Scientist: How does a binder grip a helix that offers mostly small nonpolar side chains, with charged residues around them? That is the problem at this site on 30S ribosomal protein S30 from Hyphomicrobium.

The target sequence is MNTPLEISFKGLDKSPVIEAKIAERTAKLEKHFDRMTHCRVVVAAPNKHHHKGKTYEIKIDIGIPGGAPLIVTHESAVGQAQEDLKIALRDAFDAADRRLHEIVDKKNTASRAERNRRRPQKPTDLD

The starting minibinder, 65 residues long, is ETPAELADRLEREARRRLRRYGADNESGRDMLAAAAYFRQRLRGARSERERREVAEPLLRFARSQ

The predicted pose of the binder on its target:
């Protein structure tokens, strides 16, 4: 994996198991989007103030060349067990993956549309 | 024992747990993942400071097992 990865824990102890899972999932993202400039992941302990339940908060910040960073924030629905944290991480990275594919798809579509607009207005496709 | 040798030892212990308790044993899978993570970080370390930053958490993890 060539993308710089920073992992921060807020309100809970560092866990090499959780760090390993984050690194594994970041490497999977890199396979689909090899131009990420950085990946920063914050794992925050459950906060009580959004609803009556306790939720982990996962923030994923991915650097994208030539654009705004991709920010995904995910809160787990229920639970404080480590298994709940693993689930929250899976869901957060699944969301980041979907967002990255959308960004790549839109960029490819916009680039092709821009190239077509710059062509002289002809009935036939020259590209 | 070097940090790389320690990571290798953790992997061997993880494999022993998976053989004894089954391929889906959570303890063995977690240790295997952590060992691989530490090994990758050691390969990426470019300075003595970076190596120490990997070695300290690795040693702490190994002692907790």
């Amino acid at each position: 994996m060539n993308t710089p990865l920073e992992i921060s824990f807020k309100g809970l102890d560092k866990s090499p198991v959780i760090e390993a899972k984050i690194a594994e999932r970041t490497a999977k993202l890199e396979k689909h989007f090899d131009r990420m400039t950085h990946c920063r992941v914050v794992v925050a302990a459950p906060n009580k103030h959004h609803h009556k339940g306790k939720t982990y908060e996962i923030k994923i910040d991915i650097g994208i060349p030539g654009g705004a960073p991709l920010i995904v924030t995910h809160e787990s629905a229920v639970g404080q067990a480590q298994e709940d944290l693993k689930i929250a991480l899976r869901d957060a990275f699944d969301a980041a993956d979907r967002r990255l594919h959308e960004i790549v798809d839109k960029k490819n579509t916009a680039s092709r549309a821009e190239r077509n607009r710059r062509r002289p207005q002809k009935p036939t496709d020259l590209d | 024992e070097t940090p790389a040798e320690l990571a290798d030892r953790l992997e061997r212990e993880a494999r022993r747990r998976l053989r004894r308790y089954g391929a889906d044993n959570e303890s063995g899978r977690d240790m295997l993942a952590a060992a691989a993570y530490f090994r990758q970080r050691l390969r990426g370390a470019r300075s003595e400071r970076e190596r120490r930053e990997v070695a300290e958490p690795l040693l702490r993890f190994a002692r907790s097992q």

Colleague: Binding has not been measured, so every structure and effect here is a computed prediction. The binder starts with its second and third helices against the target's Pro16, Val17, Glu19, Ala20 and Ala23, while two of its acidic side chains pair with target Lys86. Each mutant is compared with the incumbent, the best design so far.

Scientist: What does F61Y do, in the binder's third helix?

Colleague: The predicted effect is negative. Phe61 rests on target Pro16, whereas the mutant has no reliable placement on the target. The added hydroxyl may be costly to bury there.

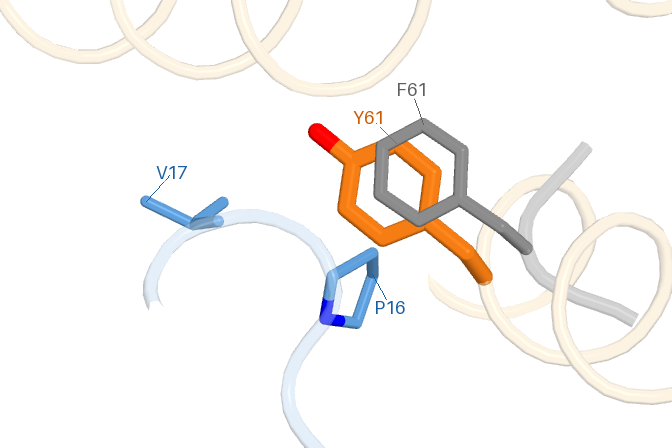
F61Y, with the old side chain gray, the new one orange, and target Pro16 and Val17 blue. These views use one predicted model apiece and draw its polar contacts as dashes; the text counts only contacts that most of the models share.

Scientist: And F61L?

Colleague: The modelled interaction is essentially unchanged, so Phe61 stays. Leucine also lies against target Pro16, suggesting that this contact can be made without an aromatic ring.

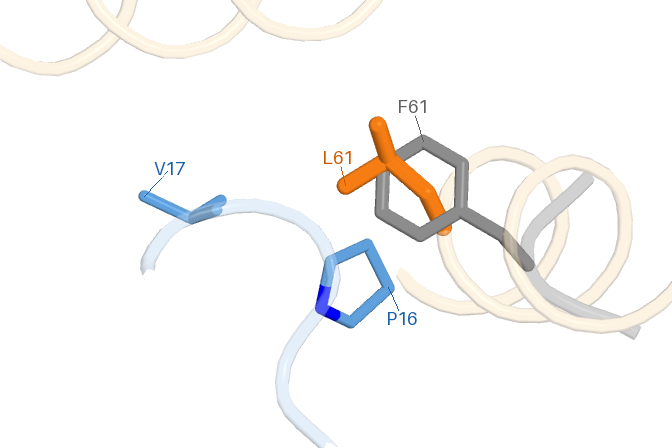
F61L beside target Pro16 and Val17.

Scientist: What about E26W, D30W, Y37I and Q40W together, in the second helix?

Colleague: The modelled interaction gets weaker. In the incumbent, Glu26 and Asp30 form salt bridges with target Lys86, Tyr37 covers target Glu19, Ala20 and Ala23, and Gln40 grazes target Met1. The mutant's position is uncertain. Lost charge pairs and added bulk could both matter, but no single swap can be blamed.

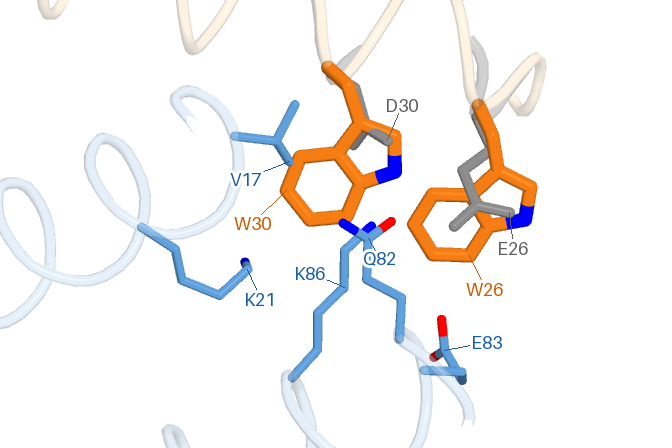
D30W and E26W, overlaid on the earlier pose, with target Val17, Lys21, Glu83 and Lys86.

Scientist: How does A34S fare, in the same helix?

Colleague: Its predicted effect is negative. Ala34 sets its methyl group against target Pro16, and with serine no dependable arrangement emerges. A hydroxyl probably suits that nonpolar ring less well.

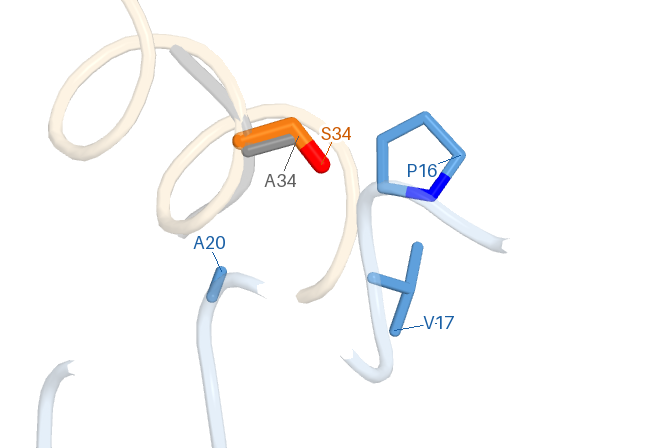
A34S, overlaid on the earlier pose, with target Pro16, Val17 and Ala20.

Scientist: And A34R?

Colleague: This weakens the modelled interaction too. The compact contact with target Pro16 gives way to an uncertain placement. Arginine is long and charged, serine small and polar, so I infer that this spot prefers a nonpolar group.

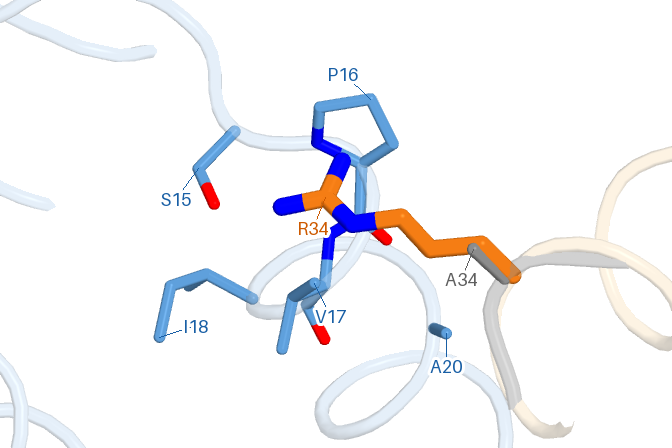
A34R, overlaid on the earlier pose, near target Pro16, Val17 and Ala20.

Scientist: What happens with Q40H, further along that helix?

Colleague: The predicted effect is negative. Gln40 only brushes target Met1, and the histidine mutant cannot be placed with confidence. So marginal a contact doesn't explain the loss.

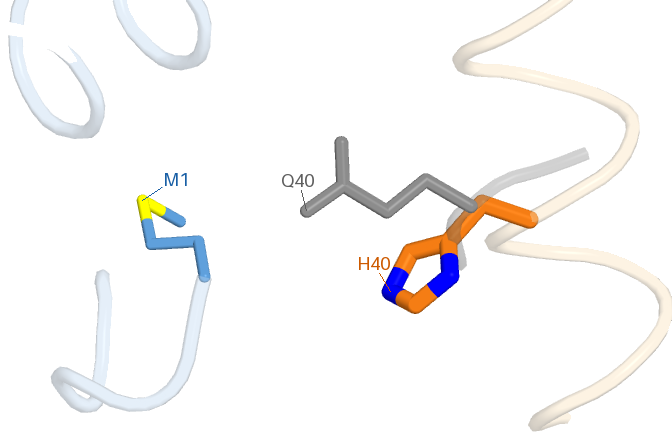
Q40H beside target Met1.

Scientist: What about E26N?

Colleague: The modelled interaction gets stronger, and this mutant becomes the incumbent. Binder Glu26 pairs with target Lys86 but also sits near the negative charge of target Glu83. Neutral Asn26 gives up the salt bridge and just skims Glu83. Relief from repulsion may outweigh the lost pair in this design.

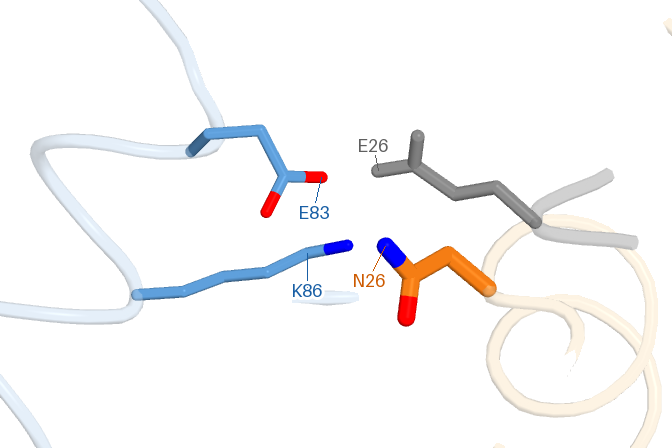
E26N with target Glu83 and Lys86.

Scientist: With Asn26 in the binder, what does F61Y do?

Colleague: The predicted effect is strongly negative. Phe61 now lies against both Pro16 and Val17 of the target, and tyrosine leaves the complex poorly defined. Again, the hydroxyl may fit badly with the packing as it stands.

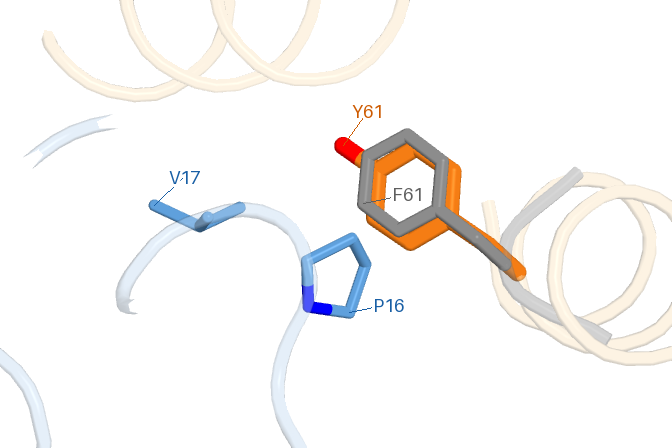
F61Y next to target Pro16 and Val17.

Scientist: Suppose N26K, A33L, F38L and F61V come together?

Colleague: The modelled interaction becomes much weaker. Binder Asn26 and Ala33 lightly touch target Glu83 and Ala20 respectively, while both phenylalanines meet target Pro16. The mutant has no trustworthy contacts to compare. Shrinking both aromatic side chains might uncover the proline, though the swaps cannot be separated.

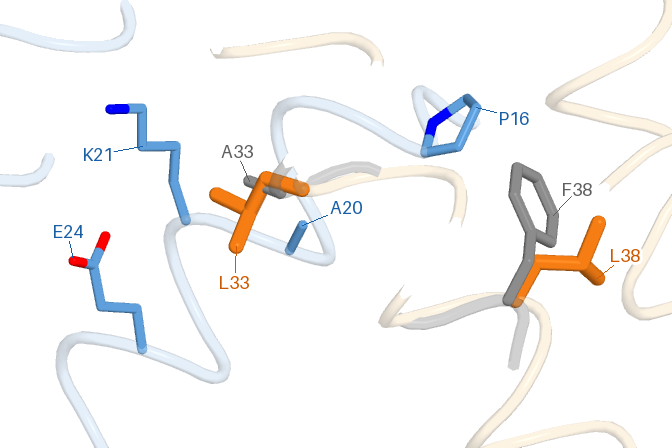
A33L and F38L with target Pro16, Ala20, Lys21 and Glu24.

Scientist: And D30E, A33G, A34I and Y37F, all in the second helix?

Colleague: Together they have a large negative predicted effect, with no settled placement. In the incumbent, Asp30 contacts target Val17 and Lys86, both alanines graze the target helix, and Tyr37 hydrogen bonds to target Glu19. Phenylalanine cannot make that bond, glycine can loosen a helix, and the larger side chains may crowd the interface. Any of these could contribute.

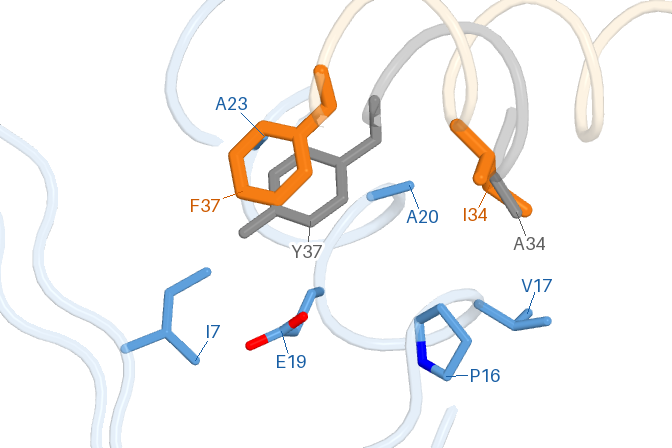
Y37F and A34I with target Ile7, Pro16, Glu19, Ala20 and Ala23.

Scientist: What does Y37R do alone?

Colleague: It makes the modelled interaction far weaker. Besides its hydrogen bond, Tyr37 spreads over target Glu19, Ala20 and Ala23, while the arginine mutant finds no clear seat. Alanines leave a shallow surface that a flat ring probably covers better than a flexible, charged chain.

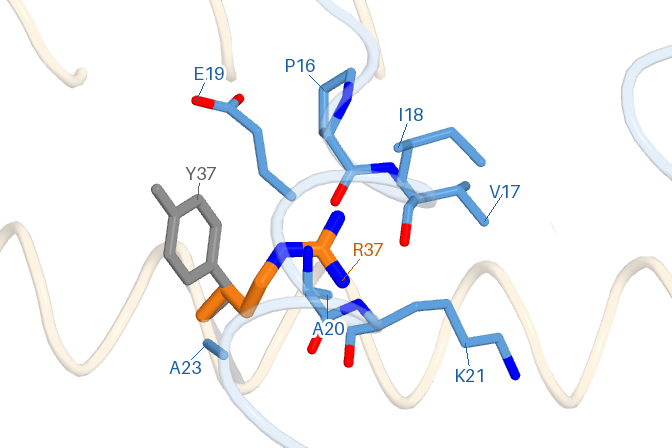
Y37R, overlaid on the earlier pose, near target Glu19, Ala20 and Ala23.

Scientist: How about L58Y, in the third helix?

Colleague: The predicted effect is strongly positive, and Tyr58 joins Asn26 in the new incumbent. Leu58 makes no lasting contact, but tyrosine reaches target Pro16. Aromatic faces pack well against proline rings, which plausibly explains the gain. The surroundings shift too: binder Pro57 now meets target Lys14, and binder Phe38 loses its contact with Pro16.

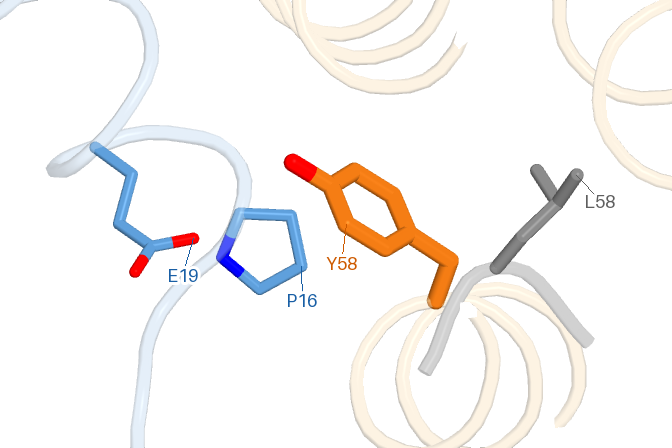
L58Y with target Pro16 and Glu19.

Scientist: Then what does F38L do, in the second helix?

Colleague: The modelled interaction weakens, so Phe38 stays. Neither side chain touches the target consistently, which leaves the contacts no help here. Perhaps the ring supports the binder's own packing.

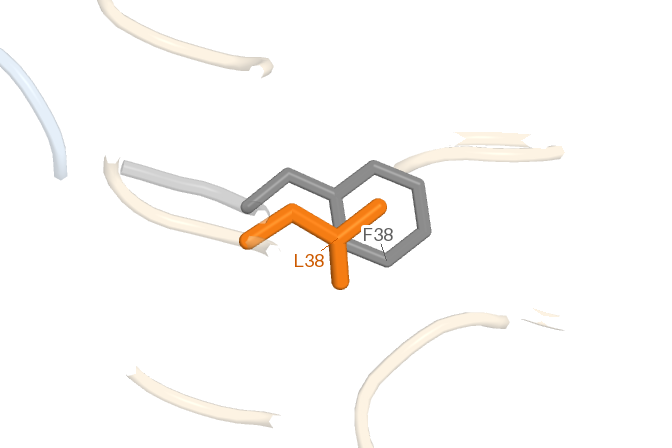
F38L, with no target residue near enough to draw.

Scientist: What about N26E, G44A, V54I and F61Y as a set?

Colleague: The predicted effect is positive, and all four swaps pass into the incumbent. Asn26 has no regular contact by now, and Glu26 restores both the salt bridge to target Lys86 and the closeness to target Glu83. Binder positions 44 and 54, in the second and third helices, make no stable target contact before or after, though alanine may steady its helix. Tyr61 lies on target Pro16 and Val17, as phenylalanine does.

F61Y alone has a negative predicted effect in two earlier backgrounds, so either its new neighbours accommodate it or the other swaps offset its cost. No one swap can take the credit.

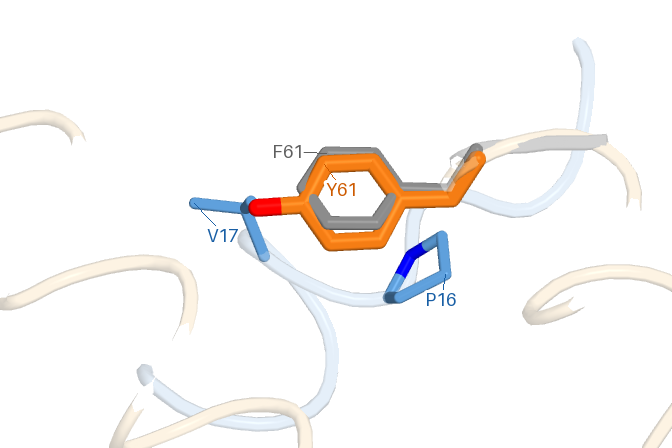
F61Y shown with target Pro16 and Val17.

Scientist: And P3A, in the first helix?

Colleague: The predicted effect is neutral, and the incumbent keeps Pro3. Neither residue holds a contact with the target, which fits that result.

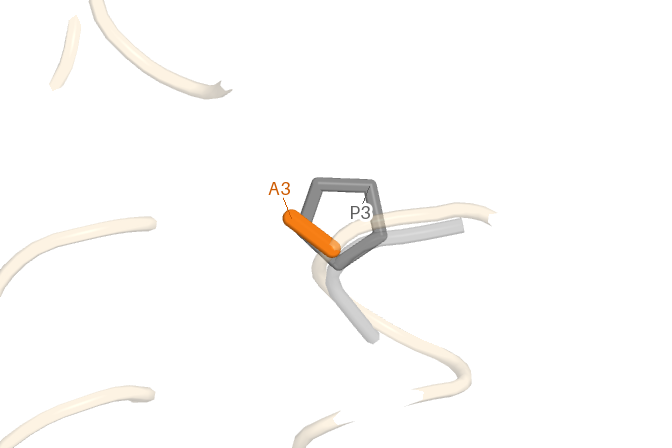
P3A, with no target residue close enough to show.

Scientist: What does Y37R do in this background?

Colleague: The modelled interaction gets much weaker. Arg37 still contacts target Glu19, Ala20 and Ala23, and even forms a salt bridge with Glu19, but it loses the contact that Tyr37 now makes with target Ile7. A charge pair apparently cannot replace the ring's nonpolar coverage.

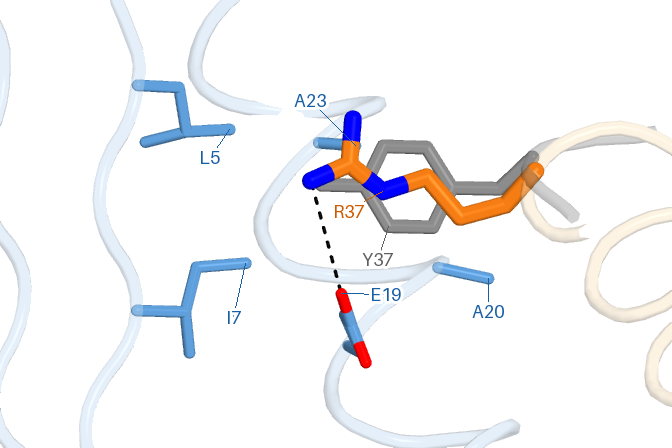
Y37R with target Leu5, Ile7, Glu19, Ala20 and Ala23.

Scientist: Which design comes out best overall?

Colleague: The one that differs from the start by G44A, V54I, L58Y and F61Y, with position 26 back at glutamate. Its modelled interaction is far stronger than the starting design's, and its interface is predicted with confidence.

Its sequence is ETPAELADRLEREARRRLRRYGADNESGRDMLAAAAYFRQRLRAARSERERREIAEPYLRYARSQ

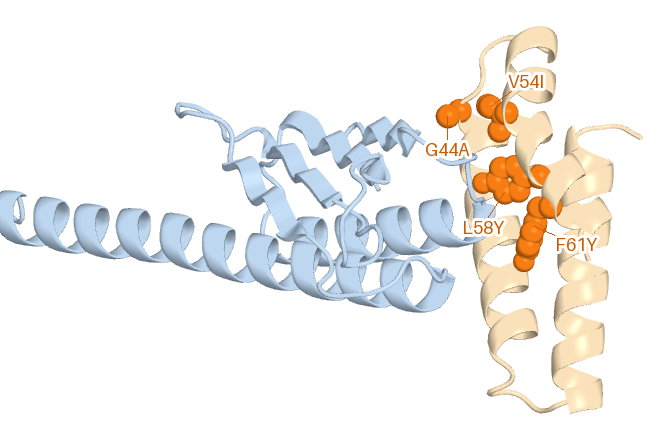
The whole final complex, with the target pale blue, the binder pale orange, and side chains that differ from the start as orange spheres.

Scientist: So what does this target want from a binder?

Colleague: The predictions favor enclosing target Pro16 with the binder's Ala34, Pro57, Tyr58 and Tyr61, and the aromatic ring at 58 gives the largest gain from a single swap. Position 61 seems to need a sizeable hydrophobic surface: leucine matches phenylalanine in the starting design, while tyrosine is carried forward only in combination. The predictions also favor binder Tyr37 lying across target Ile7, Glu19, Ala20 and Ala23.

Complementary charges line the edge, with binder Asp30 pairing with target Lys21 and Lys86, and binder Arg41 with target Glu19, although neither is tested alone. Binder position 26 faces both kinds of charge, and the choice between asparagine and glutamate may depend on context. In the binder, the predictions argue against polar side chains at 34, arginine at 37, histidine at 40, and trimming Phe38 to leucine, even when that ring has left the interface.